A tryptophan on a β-strand is the landmark of the binding site on this target, a bacterial DUF2958 domain-containing protein. Around it lie a second tryptophan, a helix, and loops bearing phenylalanines. The binder is a 126-residue nanobody.

Target sequence: MKMMTKELVSAFAKQGDTDGKGEEKTQVLAHFFTGSWDWWATEYDPKDRVFFGLVKGFEVELGSFSLDELEQNSCNVKPFGGVERDLYWQPKSLAEVRRSINGNGR

Starting nanobody: DVQLVESGGGLVQAGGSLRLSCAASGFTISRYDMYWGRQAPGKGREWVSGITAREATTAYASSVKGRFTISRDNAKNTLYLQMNNLKPEDTALYYCVKQEVDFSPSSATLKIYDYWGQGTQVTVSS

Predicted complex (target, then binder):
């Protein structure tokens, strides 16, 4: 499965650096996941092939994650699969994503 | 040390039921995605079912959906597979599997790897 597309590269380039925009205006342009882990990408550096965004695993934290590492772990043989790109992702703000994490505490 | 010890296998007639157990030690079962895998004679390993960490979301291979139920008991640190309406094609060595996601946001490194137990044999007679 492709973790990156030409359309996503263009979208990340349009958004550029999100420092100082605030989380209501920062768009999450891609979502990657496996099992209990989620990576929500807000920035992408095409030179280093590294995303920046929100990561939910043991903790919820902002950080960097490598496109190459996501691709290396994309084997889809488990019921949850390996790392997959969310093909149904519709861009939404980082603030909305955080609210969905906090509001899903049932 | 991580250990996964499966039990509860055996010989059962088609249509019967078995419950497999996996006693985990060396880690807290609810912090990790856990799976059951199996390997039938002369075939490769296949995934049967999974349960996510904390939220306990479950998933199943299409061949077992509706017949098998994965669950866990966090107090006993034990994973279960309830198998109902067993068929001869369910005959296999069944494995408990722990998935580890080793991720570092500062170095952007990610490794996903699995620990497999020794397995418990399930044999379904026609």
């Amino acid at each position: 499965m492709k973790m990156m597309t030409k359309e996503l590269v263009s979208a990340f380039a349009k958004q550029g650096d999100t420092d100082g925009k605030g989380e209501e205006k920062t768009q999450v342009l891609a979502h990657f996941f496996t099992g209990s882990w989620d990576w929500w990408a807000t920035e992408y550096d095409p030179k280093d092939r590294v995303f920046f965004g929100l990561v939910k695993g043991f903790e919820v934290e902002l950080g960097s994650f490598s496109l190459d590492e996501l691709e290396q772990n994309s084997c889809n043989v488990k019921p949850f699969g390996g790392v997959e790109r969310d093909l149904y992702w519709q861009p939404k703000s980082l603030a909305e994503v955080r609210r969905s994490i906090n509001g899903n505490g049932r | 040390d991580v250990q996964l010890v499966e039990s509860g296998g055996g010989l059962v007639q088609a249509g019967g039921s078995l419950r497999l157990s996996c006693a985990a030690s060396g880690f807290t079962i609810s912090r990790y995605d856990m799976y059951w895998g199996r390997q039938a004679p002369g075939k490769g390993r296949e995934w049967v079912s999974g349960i996510t960490a904390r939220e306990a979301t479950t998933a199943y291979a299409s061949s077992v959906k509706g017949r098998f139920t994965i669950s866990r008991d966090n107090a006993k640190n034990t994973l279960y597979l309830q198998m109902n309406n067993l068929k001869p094609e369910d005959t296999a060595l069944y494995y408990c599997v722990k998935q580890e996601v080793d991720f570092s946001p500062s170095s952007a490194t990610l490794k996903i790897y699995d620990y497999w137990g020794q397995g418990t044999q399930v044999t379904v007679s026609s």

All structures and outcomes below are computed from models of the interface rather than measured. Residues are numbered sequentially along each chain, not by an antibody scheme.

At the start, the binder's CDR3 covers target W37, W39 and the adjoining strands and helix, while CDR1 and CDR2 meet the target loops around G35, F58 and F80. Each design is built on, and compared with, the best sequence so far, called the template.

## Design 1: L110G

L110G is evaluated for its effect on binding, and the prediction is unfavorable. In CDR3, L110 rests against target W39, E69, L70 and N73, and its backbone hydrogen-bonds to N73. With glycine, the binder cannot be placed reliably. Losing the hydrophobic side chain and loosening the backbone probably deprives the loop of an anchor. The template keeps leucine.

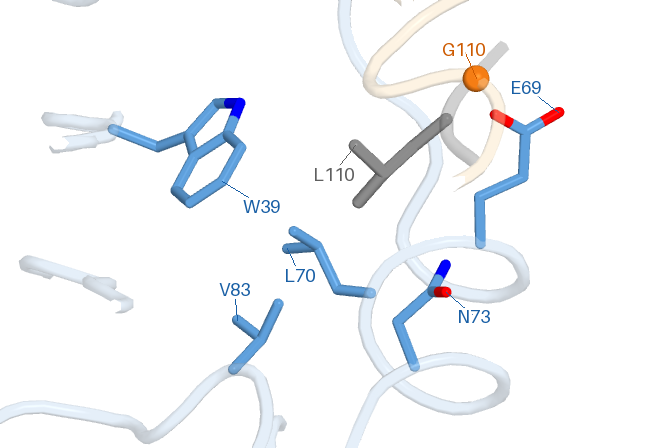
L110G is shown with the old side chain in gray, the new residue in orange, and target W39, E69, L70 and N73 in blue. Here and below, any dashes link polar atoms that lie close in one sampled model; the text counts only contacts that most of the models share.

## Design 2: Q99E

In mutant Q99E, predicted binding is preserved. The CDR3 glutamine hydrogen-bonds to target K78, and glutamate turns this into a salt bridge. The added attraction may be offset by the cost of stripping water from a charged group. The substitution is not carried forward.

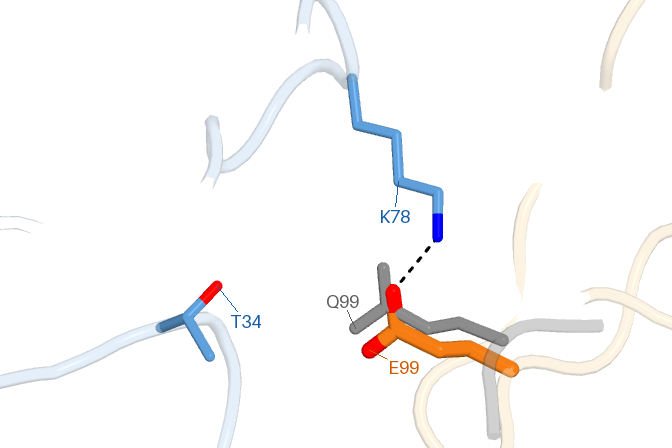
Q99E is shown beside target T34 and K78.

## Design 3: L110H

Once L110H is introduced, the nanobody is predicted to bind more weakly. Leucine's fit between target W39 and the helix gives way to an uncertain binding mode, so no new contacts can be assigned. Histidine supplies bulk, but its flat, polar ring seems a poor match for target W39 and L70. Leucine stays.

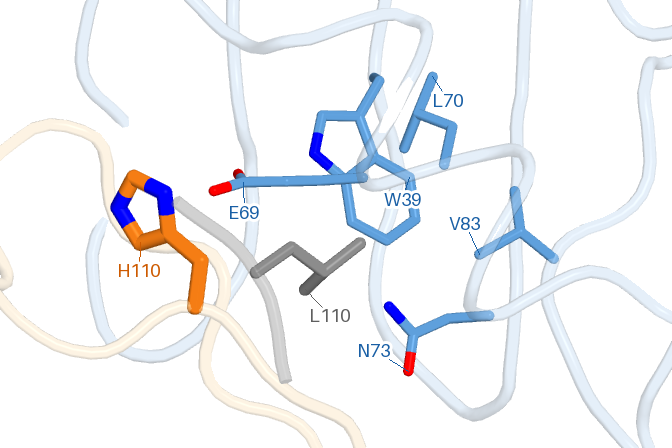
L110H is shown among target W39, E69, L70 and N73.

## Design 4: V101F

V101F leaves the nanobody a weaker binder in the prediction. V101, in CDR3, lies against target W37, whereas the phenylalanine variant has no trustworthy placement. Aromatic rings often pair well, but the space beside this tryptophan may be too small for one. Valine is retained.

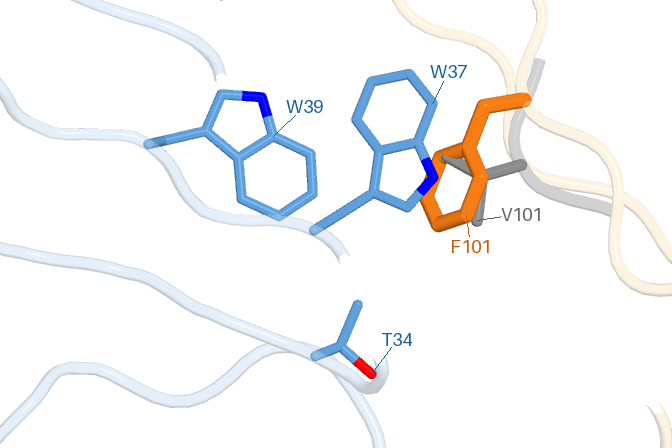
V101F is shown with target T34, W37 and W39.

## Design 5: A108L

Of the template and the A108L variant, the better predicted binder is the variant. The CDR3 alanine contacts target S64, F65 and S66. Leucine keeps S64 and F65 and reaches V50 in place of S66. Fuller hydrophobic coverage of these strands apparently outweighs the loss of a backbone hydrogen bond between binder P105 and target S64. A108L enters the template.

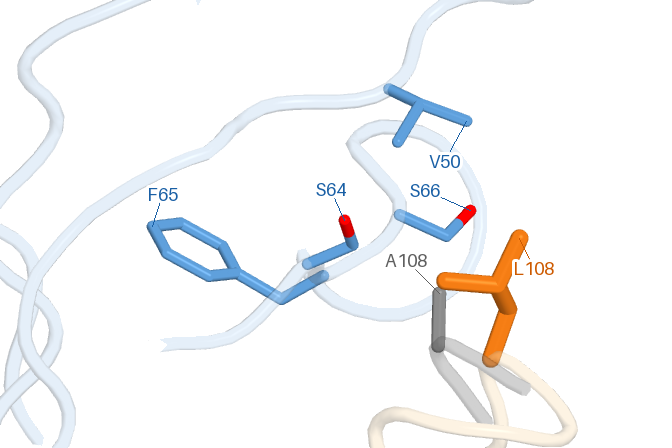
A108L is shown with target V50, S64, F65 and S66.

## Design 6: T57E

When T57E is assessed, its predicted effect on binding is neutral. T57, in CDR2, only grazes target F80, and glutamate makes no lasting contact. A position this peripheral probably has little to lose, and the new charge finds no partner. The template is unchanged.

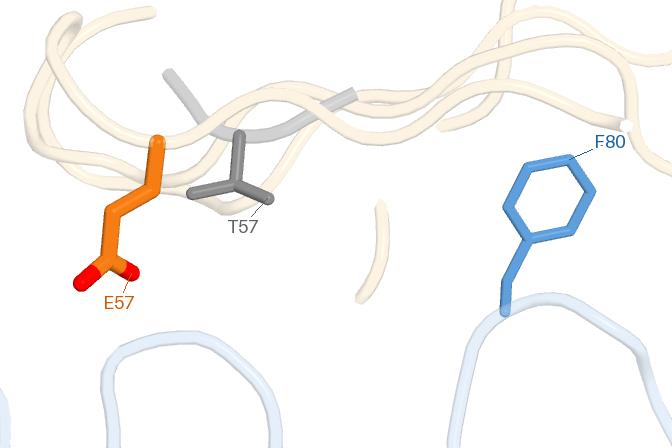
T57E is shown near target F80.

## Design 7: Y35K

Mutant Y35K retains the template's predicted binding. The CDR1 tyrosine lies against target K78, P79 and F80, while lysine merely brushes F80 and G81. Elsewhere, binder V101 gains contact with target W39, and binder P105 leaves target G63. The tyrosine ring seems to contribute less than its contacts suggest. Lysine is not adopted.

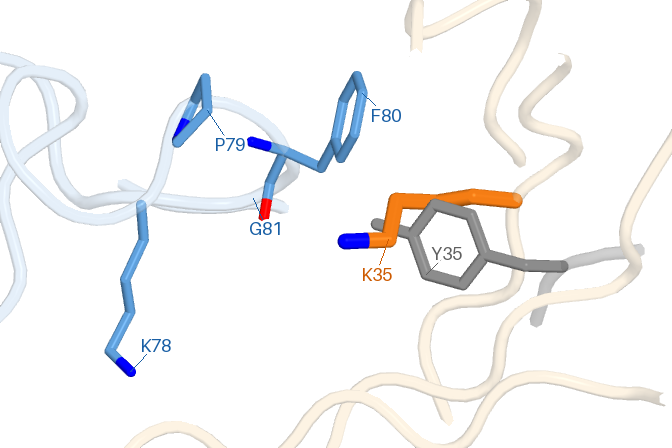
Y35K is shown with target K78, P79, F80 and G81.

## Design 8: L110I

With L110I introduced, the nanobody becomes a tighter binder in the model. Isoleucine keeps the packing against target W39, E69 and L70 and the backbone hydrogen bonds to E69 and N73, though it no longer packs against N73. Target W39 also gains binder V101 as a neighbor and loses binder F103.

These exchanges do not clearly explain the gain. Taken with glycine and histidine, the result suggests a site that prefers a sizable aliphatic group and is sensitive to where it branches. L110I is carried forward.

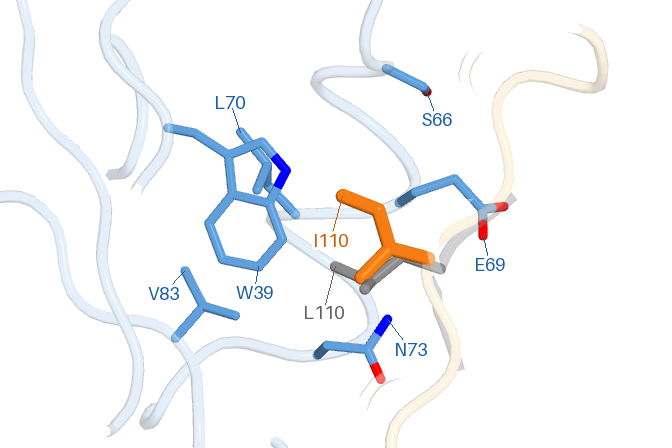
L110I is shown among target W39, E69, L70 and N73.

## Design 9: A56G

A56G makes the nanobody a stronger predicted binder. Neither residue at this CDR2 position holds a contact with the target, but nearby binder R54 gains a hydrogen bond to the backbone of target G57. Glycine permits backbone angles that alanine disfavors, so it may help the loop present its arginine. A56G joins the template.

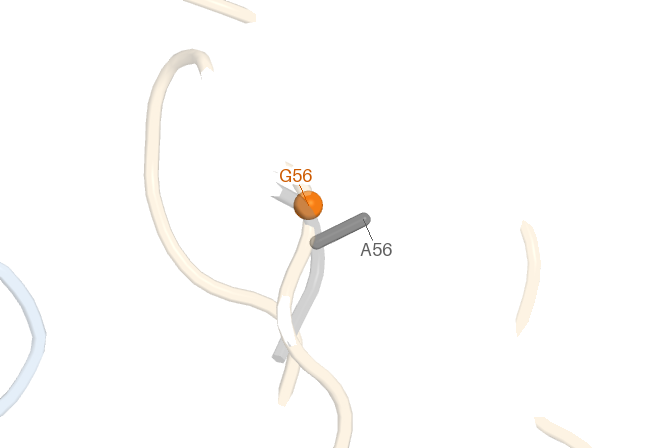
A56G is shown with no target residue close enough to draw.

## Design 10: Q99T

Between the template and the Q99T variant, the prediction favors the template. By this stage, Q99 hydrogen-bonds to target T34 and the backbone of G81, and also rests against G81. Threonine sustains no target contact, and binder I112 loses its packing with target K78. Since the longer glutamate is tolerated on the starting template, reach probably matters more here than charge. Glutamine stays.

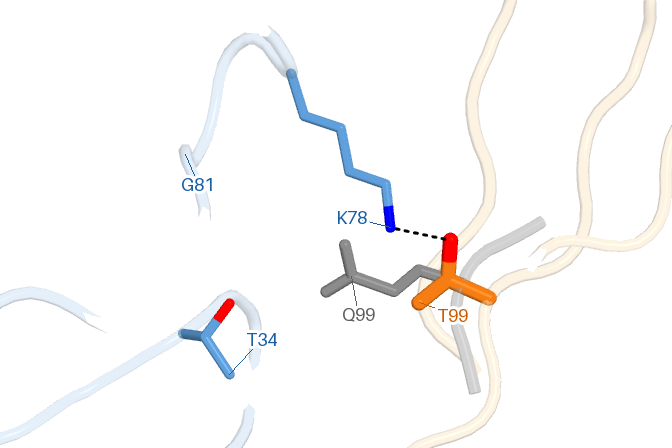
Q99T is shown with target T34, K78 and G81.

## Design 11: E55Q

E55Q is evaluated, and the computed effect on binding is strongly unfavorable. E55, in CDR2, forms a salt bridge with target K56. Glutamine loses it and only skims target N104. Because the two side chains are nearly the same size, the large penalty points to the negative charge as the important feature. The template keeps glutamate.

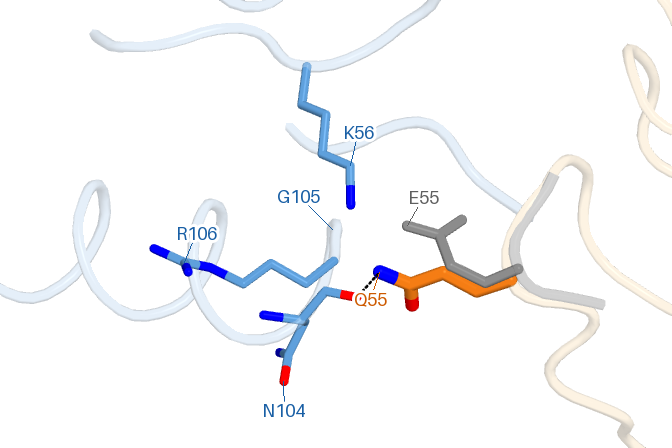
E55Q is shown with target K56, N104, G105 and R106.

## Design 12: R31D/T52G/E55G

In mutant R31D/T52G/E55G, predicted binding is diminished. In CDR1, position 31 trades a glancing contact with target F58 for equally faint ones with G35 and S36. In CDR2, G52 gives up threonine's packing against target G35 and S36 and just reaches F80, while G55 loses the salt bridge to target K56.

The binder shifts. Its W47 and A53 now meet target P79 and G35, respectively, and its R54 pairs with target D38. Binder Y32 leaves target F58, and binder D33 loses its packing with target G35 and its bond to the S36 backbone. The missing E55 charge is a plausible contributor, but the effects cannot be separated. The design is set aside.

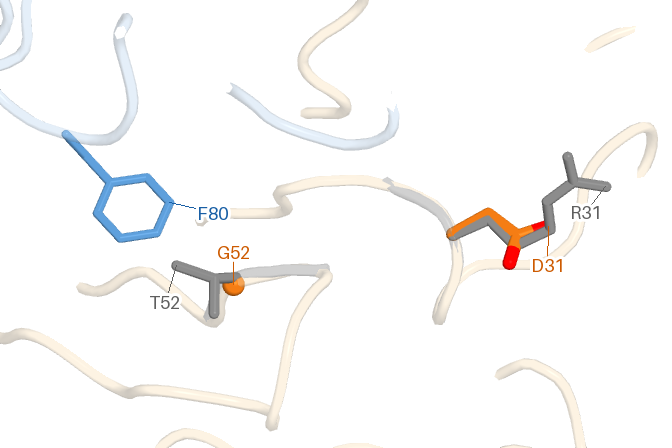
T52G and R31D are shown with target F80, with the old binder laid onto the new pose.

## Design 13: R31D/Y32S/S107E

Once R31D/Y32S/S107E is introduced, the nanobody is expected to bind more tightly. In CDR1, D31 grazes target F58 as arginine does, and S32 gives up tyrosine's packing against that ring. Position 107, in CDR3, has no persistent target contact before or after. The contacts do not explain the improvement, and no single substitution can be credited. All three enter the template.

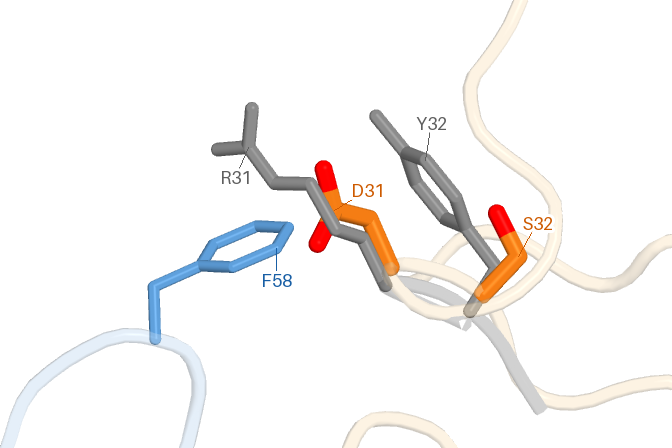
R31D and Y32S are shown near target F58.

## Design 14: T52R

T52R leaves the nanobody with weaker predicted binding. Threonine sits against target G35 and S36, whereas arginine extends to F80 and forms a salt bridge with E84. The binder moves, bringing its A53 against target G35 and its R54 into bonds with target D38 and the S36 backbone. Meanwhile, binder D33 loses its packing with target G35 and its hydrogen bonds to S36. The new salt bridges apparently cannot repay the disrupted fit around this loop. Threonine is retained.

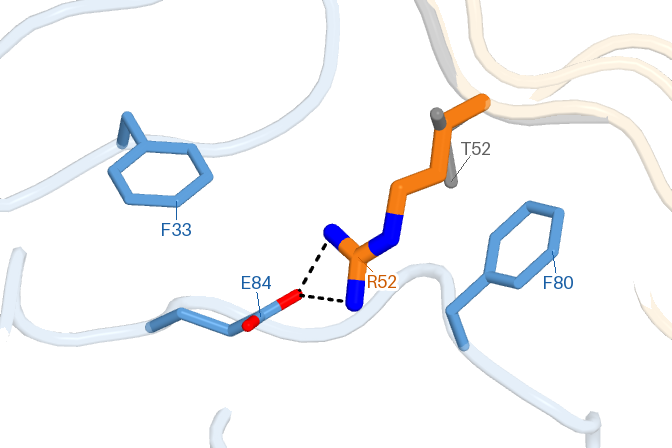
T52R is shown with target F33, F80 and E84, with the old binder superimposed on the new pose.

## Design 15: Y35V

Of the template and the Y35V variant, neither is predicted to bind better. Tyrosine contacts target F80, and valine falls short of the target. Binder Q99 also loses its packing with target G81, and binder D114 its salt bridge with target K78. As with lysine, the result suggests that the ring at position 35 is dispensable. The template stands.

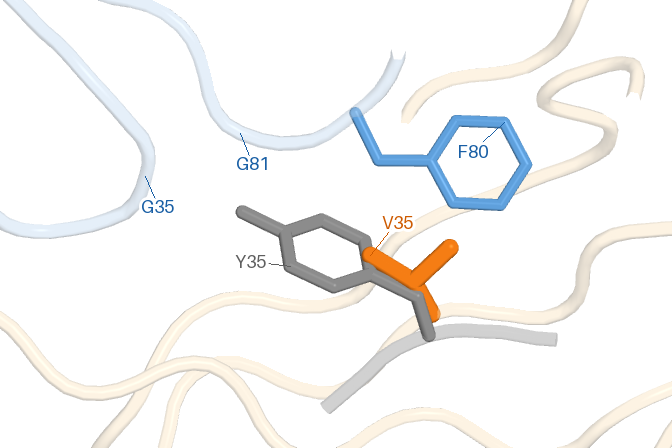
Y35V is shown with target G35, F80 and G81.

## Design 16: V101I

V101I is assessed for its effect on binding, and the prediction is neutral. Valine touches target W37 and W39, while isoleucine contacts W37 alone. The position seems to accommodate a slightly larger aliphatic group without benefit, although a phenylalanine ring appears to be too much. Valine stays.

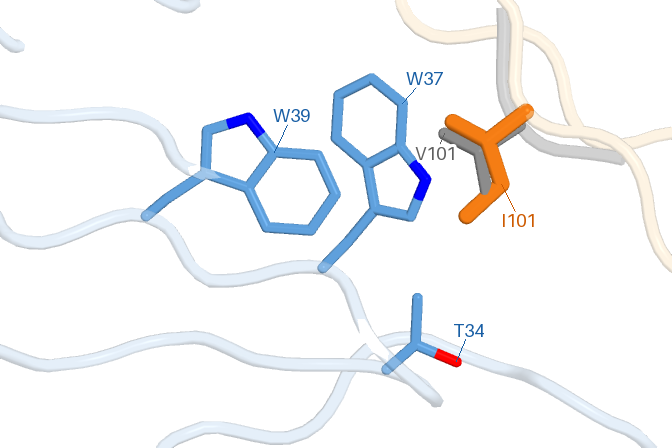
V101I is shown beside target W37 and W39.

## Design 17: D33H/T52S/L108Y

In mutant D33H/T52S/L108Y, predicted binding is greatly diminished. In CDR1, H33 replaces aspartate's hydrogen bonds to target S36 with bonds to T34 and the G35 backbone, and lies against G35, F80 and G81. Binder S52 loses threonine's packing with target G35 and S36 and only brushes F80. Binder Y108 keeps target V50 and S64 but loses F65.

Binder A53 and A59 gain contacts with target G35 and F80, respectively, while binder R54 loses its bond to target G57. The damage may arise at the S36 loop, the hydrophobic strands or both. None of these substitutions is kept.

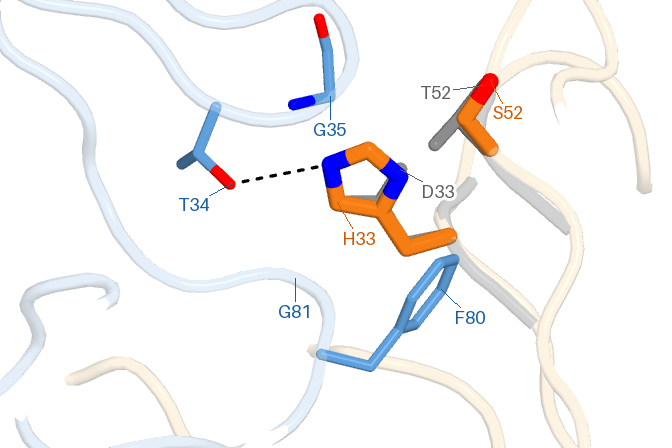
D33H and T52S are shown with target T34, G35, F80 and G81, with the old binder laid onto the new pose.

## Design 18: A53I

With A53I in place, the nanobody becomes a weaker predicted binder. The CDR2 alanine scarcely reaches target S36. Isoleucine packs against S36 and F58, and its backbone hydrogen-bonds to S36. However, binder T52 and Q99 lose their packing with target G35 and G81, respectively, and binder R54 loses its bond to target G57. The bulkier residue seems to gain its contacts at the expense of more useful ones. Alanine is retained.

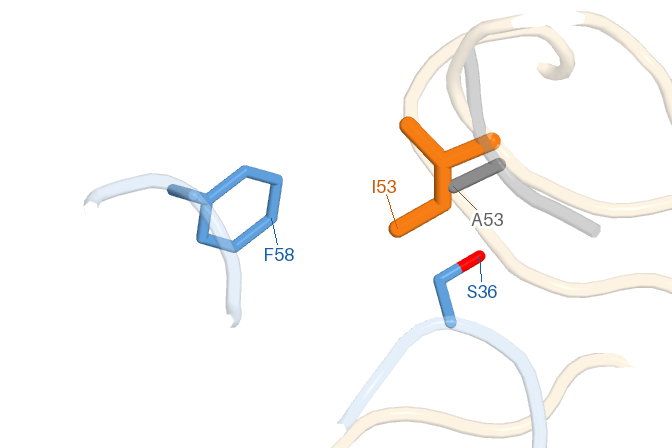
A53I is shown with target S36 and F58.

## What the target asks of a binder

The best design overall is design 13, which carries R31D/Y32S/A56G/S107E/A108L/L110I. It is predicted to bind far better than the starting nanobody, and its interface is modelled with confidence.

Final nanobody: DVQLVESGGGLVQAGGSLRLSCAASGFTISDSDMYWGRQAPGKGREWVSGITAREGTTAYASSVKGRFTISRDNAKNTLYLQMNNLKPEDTALYYCVKQEVDFSPSELTIKIYDYWGQGTQVTVSS

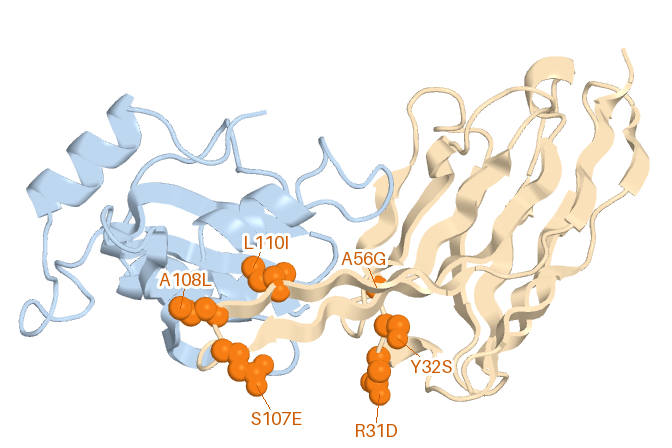
The final complex is shown with the target in pale blue, the binder in pale orange, and side chains that differ from the start as orange spheres.

In CDR3, the predictions favor well-fitted aliphatic side chains: isoleucine at 110 between target W39 and the helix, leucine at 108 over target V50 and F65, and valine or isoleucine at 101 beside target W37. Binder F103 covers target W37, V55 and F65, although no substitution tests its importance. Position 99 appears to need a polar side chain with the reach of glutamine.

In CDR1 and CDR2, the predictions favor a negative charge at 55 opposite target K56, and an undisturbed fit of D33 and T52 against target G35 and S36. A small residue suits binder position 53, and glycine at 56 may help R54 bond to the target backbone. R31D/Y32S/S107E is favored as a set, while binder positions 35 and 57 tolerate the replacements tried.

The changes to avoid, according to these predictions, are glycine or histidine at 110, phenylalanine at 101, threonine at 99, added bulk at 52 or 53, the D33H/T52S/L108Y combination, and loss of the charge at 55.